Changing the interface of a nanobody against a Bacteroides RelE/ParE family toxin

The starting design is a nanobody that lays its CDR1 and CDR3 loops along a helix of its target, a Bacteroides RelE/ParE family toxin. All structures here are predicted, and every outcome comes from comparing computed interfaces rather than from measurement.

Target sequence: MGIIWDYEALDDLEDILCYIEVQFSMKEARLFRQQIVHVTRNLCEFPFLGKVEPLLEDFKEMELRSIPVDRLCKLIYAVMNDNVFIIALWDTRRNPKTLEQESKGRLR

Starting nanobody sequence: QVQLQESGGGLVQAGGSLRLSCAASGRISLINALGWYRQAPGKERELVATISNDGIINYADSVRGRFTIARDNAKNTVYLQMNSLNPEDTAVYYCNANWKSRIFGESFDYWGQGTQVTVSS

Folding the sequences together gives this model.
């Protein structure tokens, strides 16, 4: 299976990497990037490894799934046309309603 | 990390002009705003001017009309043109970068080391 990154999901990743480097270290940011690579490779082989995202279950146009990347972040994705589409990266501690509104807005 | 490097300070006669520069480097992609603050001896650090990523500019009332802030995005550098200087402008001038994470909803300020501006009567 292929991996396709939504443009806004790439912006999410850059924001997170900058945050981790500033708040922790360059080493921690590199480890997070490695974790992203591991998670996305696993999704290529096991696309349904993530759970159906409870905050997005009412979105009927596609099944939205999530998988943790780190204790601070989760990756939002869909499986479509034999590809894994990376839609967003979320702070797991954000307001659930804001998270839901942003993710659904990207899919319209 | 974001690093800020100031230059252009010095001694100038009242009524004169100086141009301060501040080059930003490091993890600069999320800088939300750049600006200048100043601190005179025995006083609190105060805002002088800011310029946001979308070009919104703010000035302290005490410098409006005399100072101009500008940004060169290609060089990641902010400038402060200071005209009609008076002795009350004597201070250490600090470059500031406001860095903001959209994902985590947090904002941080980075500061330069400061550059002395002295205005003699």
């Amino acid at each position: 299976m292929g991996i396709i990154w939504d443009y806004e999901a790439l912006d999410d990743l850059e924001d997170i990497l900058c945050y981790i480097e500033v708040q922790f270290s360059m080493k921690e940011a590199r480890l997070f990037r490695q974790q992203i690579v591991h998670v996305t490779r696993n999704l290529c082989e096991f696309p349904f490894l993530g759970k159906v995202e409870p905050l997005l279950e009412d979105f009927k146009e596609m099944e939205l799934r999530s998988i943790p990347v780190d204790r601070l972040c989760k990756l939002i994705y869909a499986v479509m046309n034999d590809n894994v589409f990376i839609i967003a990266l979320w702070d797991t501690r954000r307001n659930p309603k804001t998270l839901e509104q942003e993710s659904k807005g990207r899919l319209r | 990390q974001v690093q800020l490097q100031e230059s252009g300070g010095g001694l100038v006669q009242a009524g004169g002009s100086l141009r301060l520069s501040c080059a930003a480097s490091g993890r600069i992609s999320l800088i939300n705003a750049l600006g200048w603050y100043r601190q005179a001896p025995g006083k609190e650090r105060e805002l002088v001017a800011t310029i946001s990523n979308d070009g919104i500019i703010n000035y302290a009332d005490s410098v409006r009309g005399r100072f101009t802030i500008a940004r060169d995005n290609a060089k990641n550098t902010v400038y402060l043109q200071m005209n009609s200087l008076n002795p009350e402008d004597t201070a250490v001038y600090y470059c500031n970068a406001n860095w903001k994470s959209r994902i985590f909803g947090e904002s941080f300020d980075y500061w330069g080391q400061g550059t002395q501006v002295t205005v003699s009567s």

Numbering is sequential along each chain, and residues belong to the nanobody unless marked as the target's. In CDR1, Arg27 forms salt bridges with target Glu14 and Glu21, while Leu30 rests against target Asp15 and Cys18. In CDR3, Ser101 and the backbones of Arg102 and Ile103 hydrogen bond to target Asp15. Trp99, Phe104, Glu106 and Phe108 surround target Tyr19, and Tyr110 reaches target Val22.

The first candidate combines Ser29Met, Phe104Trp and Glu106Tyr, and scores below the starting design, which remains the running best. Methionine lacks the hydroxyl with which Ser29 bonds to target Glu14, and the larger rings may crowd target Tyr19. With no reliable pose, the new contacts are unknown.

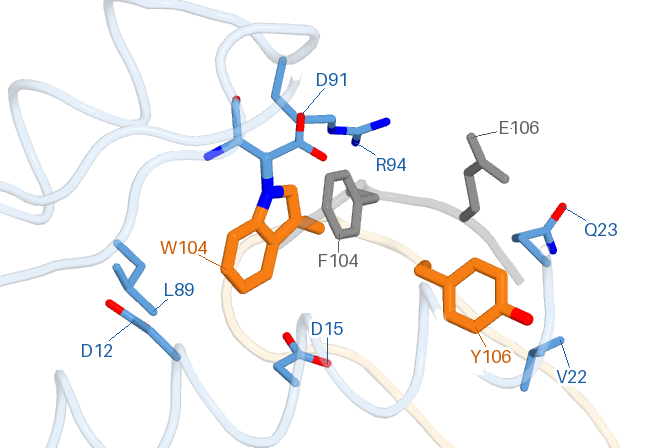
Phe104Trp and Glu106Tyr are shown with target Asp15, Val22 and Asp91, with old side chains in gray, new ones in orange and target residues in blue. Only one of the repeated predictions is pictured each time, with dashes for its possible hydrogen bonds; the text follows the consensus of the predictions, so the two can differ.

With Phe104Gln, Glu106Leu and Phe108Tyr, the modelled interaction gets weaker. Phe104 lies against target Ile16, Tyr19 and Asp91, a space that flexible, polar glutamine may fill poorly, though its placement is uncertain.

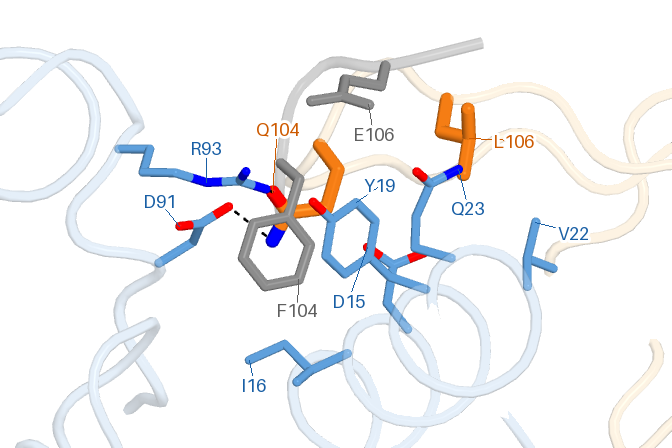
Phe104Gln and Glu106Leu appear with target Ile16, Tyr19 and Asp91.

Next come Arg27Leu, Leu30Ile and Ile103Val, which together score above the starting design. Leu27 gives up the salt bridges but still touches target Glu21, and Ile30 keeps only target Cys18. Val103 retains contacts with target Asp12, Asp15 and Ile16 and adds Asp91, while Arg102 gains a hydrogen bond to the backbone of target Asp11. The smaller valine may let CDR3 settle more closely while staying nonpolar, although its contribution is not isolated. All three changes enter the running best.

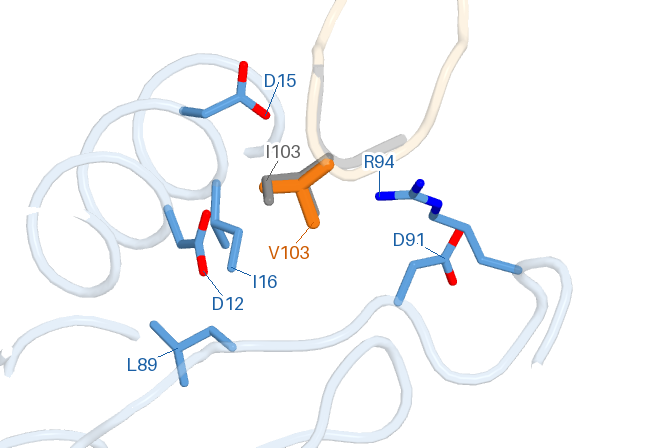
Ile103Val is shown among target Asp12, Asp15, Ile16 and Asp91.

Adding Ile30Trp, Ser101Asn and Phe104His makes the modelled interaction much weaker. No dependable pose emerges. In the running best, Phe104 also reaches target Leu72, and the more polar histidine may suit that partly hydrophobic site less well.

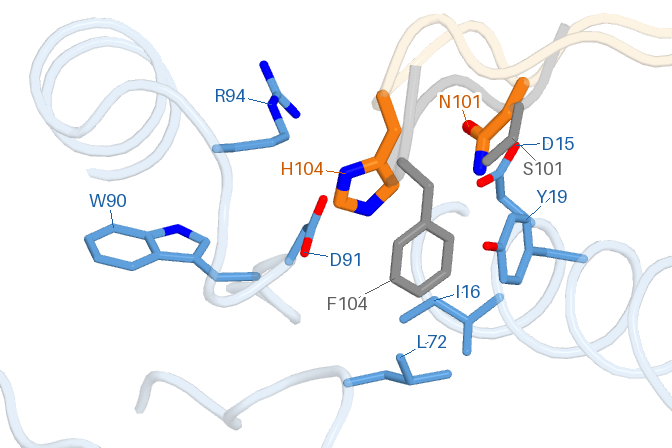
Phe104His and Ser101Asn are laid onto the earlier design's pose, with target Asp15, Tyr19 and Leu72.

A candidate carrying Ile57Thr and Tyr110Trp scores far above the running best. Tyr110 only grazes target Val22, whereas the broader tryptophan ring lies against it, plausibly burying more hydrophobic surface. Phe108 loses contact with target Gln23. Position 57, in CDR2, has no persistent target contact before or after, though it could act indirectly. Both changes are carried forward.

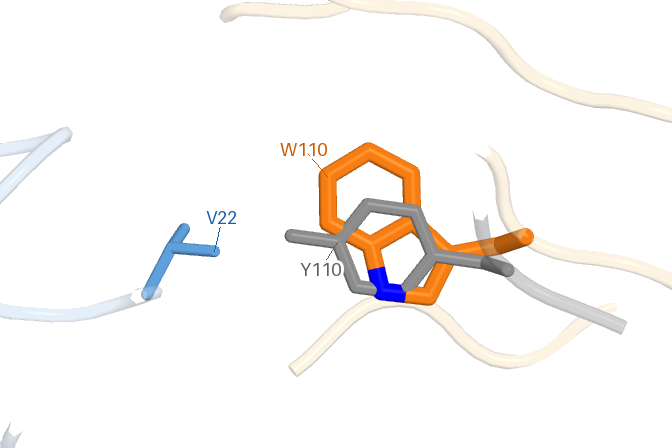
Tyr110Trp is shown beside target Val22.

Leu27Glu, Val103Arg and Phe108Leu give a much weaker modelled interaction. The pose is uncertain, but glutamate may repel target Glu21, and arginine, though opposite in charge to target Asp12 and Asp15, may be too long for valine's place.

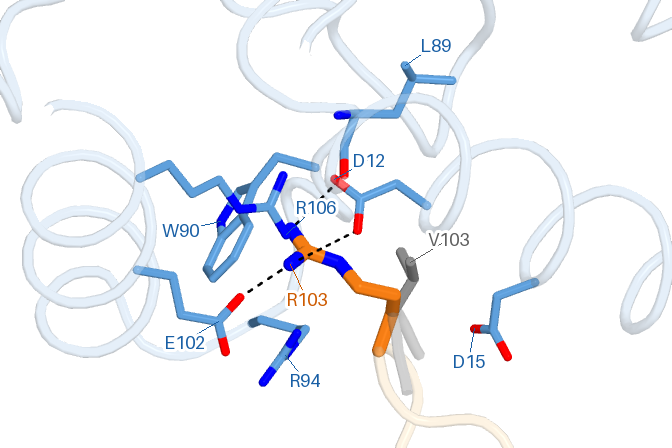
Val103Arg appears with target Asp12, Asp15 and Arg94.

The combination of Trp99Tyr, Arg102His and Phe104Val scores below the running best. Tyr99 gains hydrogen bonds to target Asp15 and the helix backbone but loses target Cys18 and Val22. His102 replaces a salt bridge to target Asp12 with a hydrogen bond. Val104 no longer reaches target Ile16, Leu72 or Cys73. The new polar contacts apparently do not repay these losses, perhaps because polar groups must shed water to pair.

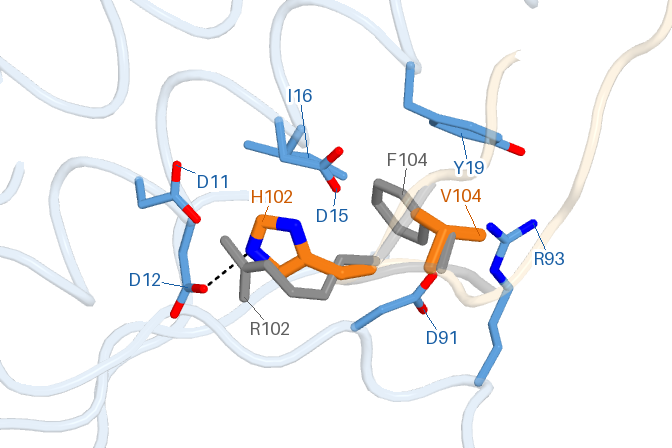
Arg102His and Phe104Val are shown with target Asp11, Asp12, Ile16 and Tyr19.

When the changes are Trp99Gly, Ser101Tyr and Arg102Leu, the modelled interaction gets far weaker. Glycine removes the ring spanning target Cys18, Tyr19 and Val22, and leucine cannot form a salt bridge with target Asp12. Either loss could matter, and there is no trustworthy pose to examine.

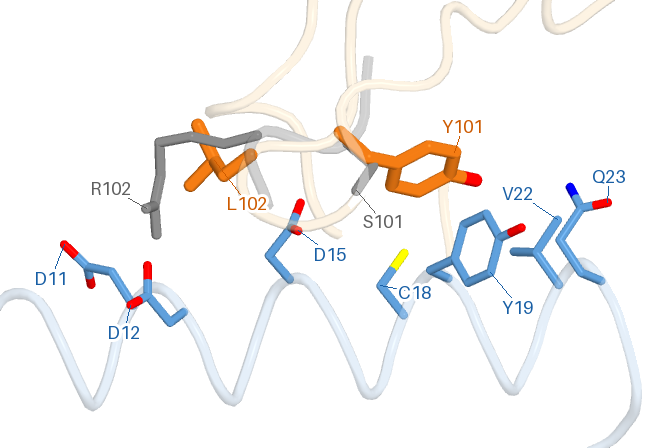
Arg102Leu and Ser101Tyr appear with target Asp12, Asp15 and Tyr19.

Phe104His, Glu106Asp and Phe108Thr together score far below the running best. All three original residues contact target Tyr19. Giving up both phenylalanines may loosen this enclosure, though the placement of the new side chains is unresolved.

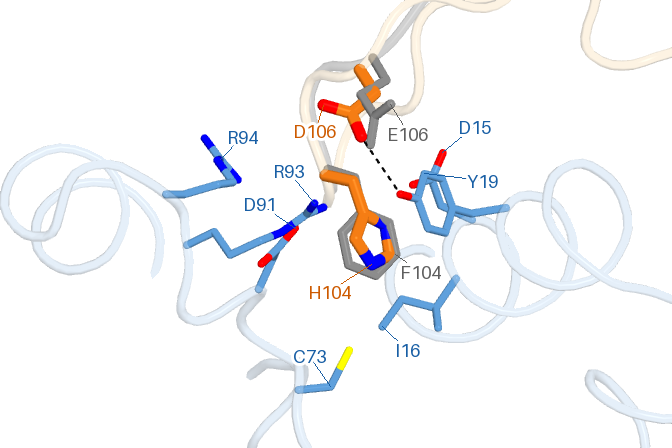
Phe104His and Glu106Asp are drawn with target Ile16, Tyr19 and Asp91.

After Ile30Leu, Trp99Phe and Val103Ser, the modelled interaction is much weaker. Serine offers little nonpolar surface where valine meets target Ile16, and phenylalanine may cover less helix than tryptophan. Without a reliable pose, both explanations are tentative.

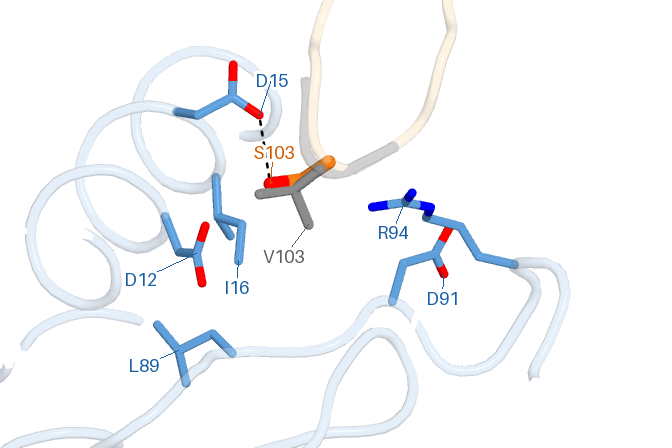
Val103Ser is shown with target Asp12, Asp15 and Ile16.

A candidate joining Leu27Phe, Ser101Thr and Phe104His scores far below the running best. Threonine keeps a hydroxyl, but its methyl group might hinder the approach to target Asp15. Histidine would again bring polarity toward target Ile16, though the pose remains unsettled.

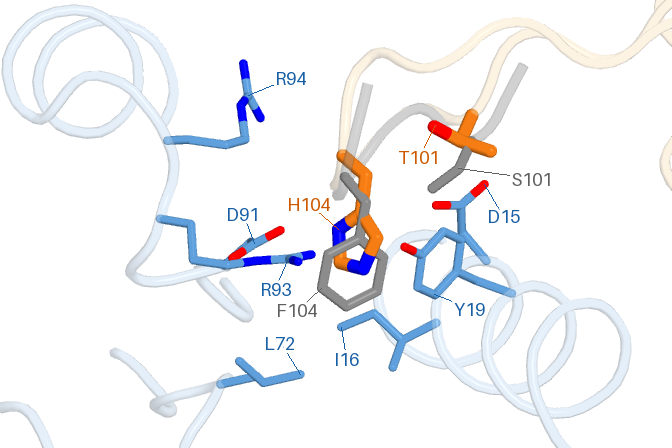
Phe104His and Ser101Thr appear with target Asp15, Ile16 and Leu72.

Phe104Tyr and Phe108Tyr each add a hydroxyl, and the modelled interaction gets much weaker. Tyr108 keeps its contacts and gains a hydrogen bond to target Gln23, but Tyr104 loses target Leu72 and Cys73. Nearby, Val103 leaves target Asp91, and Glu106 loses a hydrogen bond to target Tyr19. The hydroxyl at 104 may fit poorly and shift the loop, although either change could contribute.

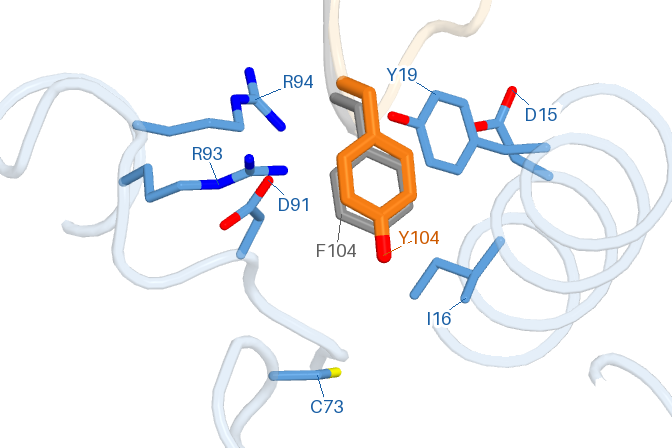
Phe104Tyr is shown with target Ile16, Tyr19, Cys73 and Asp91.

Leu27Met, Ser101Trp and Phe104Leu score far below the running best. The candidate cannot be placed confidently. Tryptophan may crowd target Asp15, and leucine lacks the flat ring that Phe104 presents to its site.

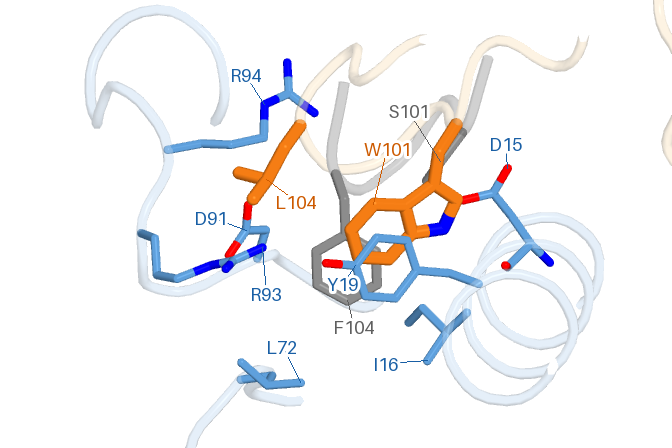
Phe104Leu and Ser101Trp are laid onto the earlier design's pose, with target Asp15, Ile16 and Tyr19.

With Ile30Leu, Ser101Arg and Phe108Tyr, the modelled interaction becomes far weaker. Arginine could pair with target Asp15, but its length may disrupt the close approach that serine allows. The pose is too doubtful to confirm this.

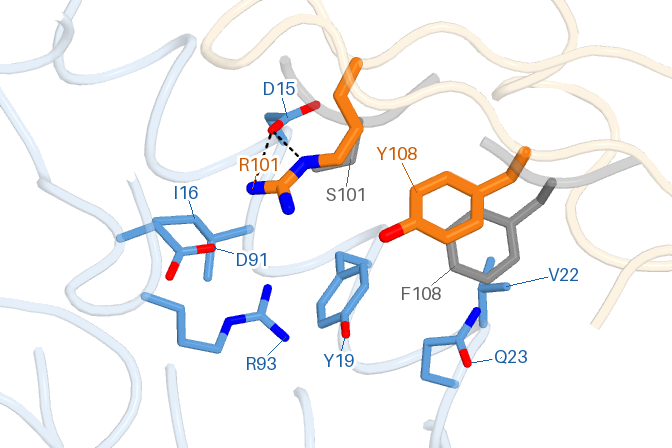
Ser101Arg and Phe108Tyr appear with target Asp15, Tyr19 and Gln23.

Asn32Asp, Ile56Ser and Glu106Thr make the modelled interaction stronger. Thr106 stays against target Tyr19 without glutamate's hydrogen bond, and Val103 loses target Asp91. Positions 32 in CDR1 and 56 in CDR2 have no lasting target contact before or after, so the contacts do not explain the gain. All three changes join the running best.

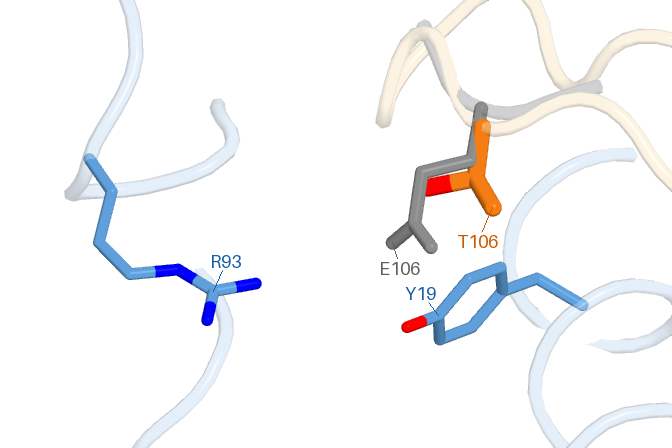
Glu106Thr is shown with target Tyr19 and Arg93.

Pairing Leu27Ile with Phe108Gly scores far below the running best. Glycine abandons the ring's contacts with target Tyr19, Val22 and Gln23, and Trp99 loses target Cys18. Ile27 and Ile30 now touch target Val22, apparently without making up for the missing ring.

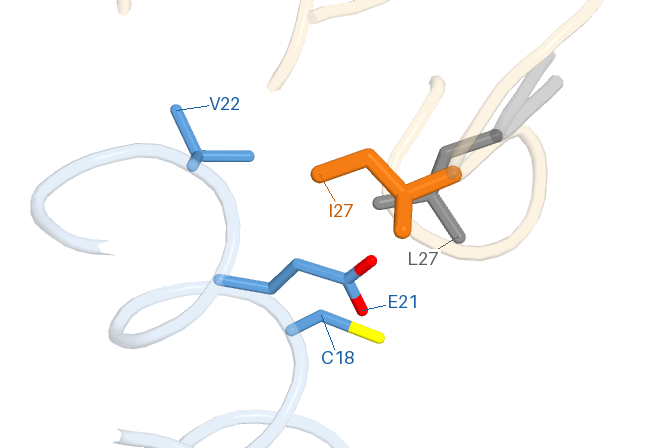
Leu27Ile is drawn with target Cys18, Glu21 and Val22.

Under Trp99Val and Phe104Leu, the modelled interaction gets much weaker. Both replace rings beside target Tyr19 with smaller side chains, possibly leaving gaps, though no clear pose results.

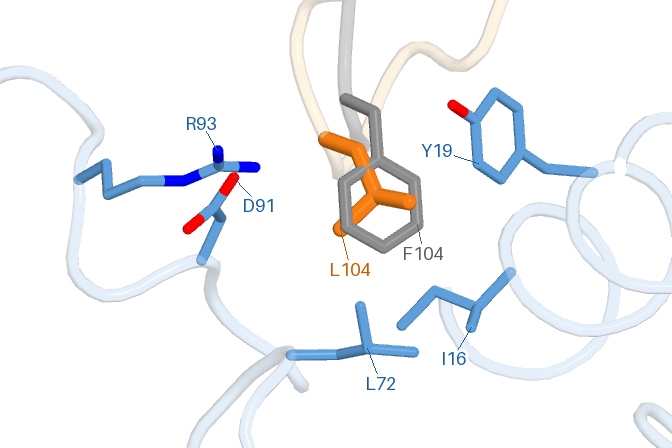
Phe104Leu appears with target Ile16, Tyr19 and Leu72.

Leu27Lys, Val103Asn and Phe104Arg score far below the running best. Placement is unreliable, but burying polar and charged groups against target Ile16 would probably be costly.

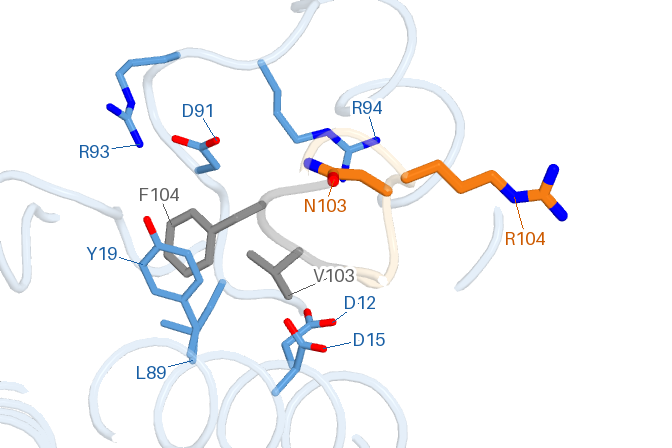
Val103Asn and Phe104Arg are laid onto the earlier design's pose, with target Asp15, Tyr19 and Asp91.

With Leu27Phe, Arg102Ile and Phe104Pro, the modelled interaction is far weaker. Isoleucine cannot keep the salt bridge to target Asp12, and proline may distort the neighboring backbone that bonds to target Asp15 and Arg94. The new arrangement is uncertain.

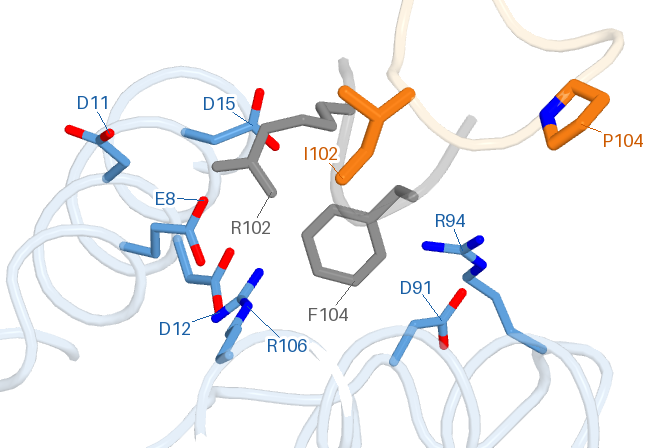
Arg102Ile and Phe104Pro appear with target Asp12, Asp15 and Arg94.

The overall best carries Arg27Leu, Leu30Ile, Asn32Asp, Ile56Ser, Ile57Thr, Ile103Val, Glu106Thr and Tyr110Trp. It scores far above the starting design, and its interface is predicted with confidence.

Final nanobody sequence: QVQLQESGGGLVQAGGSLRLSCAASGLISIIDALGWYRQAPGKERELVATISNDGSTNYADSVRGRFTIARDNAKNTVYLQMNSLNPEDTAVYYCNANWKSRVFGTSFDWWGQGTQVTVSS

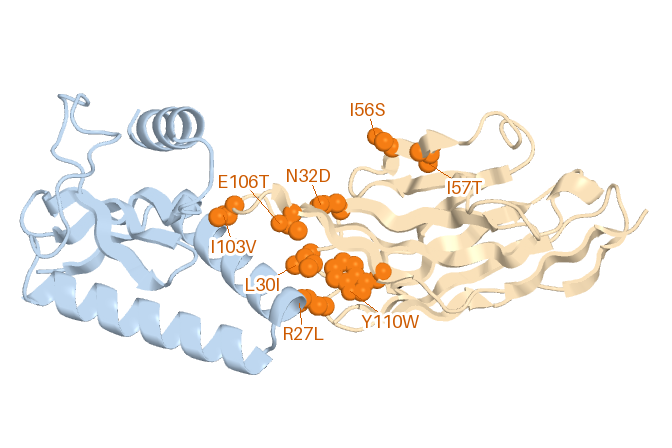
The final complex shows the target in pale blue, the nanobody in pale orange and the side chains that differ from the start as orange spheres.

The predictions favor aromatic cover over the target helix: Trp99, Phe104 and Phe108 around target Tyr19, and Trp110 against target Val22. Beside target Asp12 and Asp15, they favor a small hydrogen bonding Ser101, a positive Arg102 and a compact, nonpolar Val103. Aliphatic Leu27 and Ile30 and a short Thr106 complete the interface. The predictions disfavor shrinking the rings, enlarging position 101 or making position 103 polar, and every candidate replacing Phe104 scores lower. Because the changes always come in groups, these preferences for individual positions remain inferences.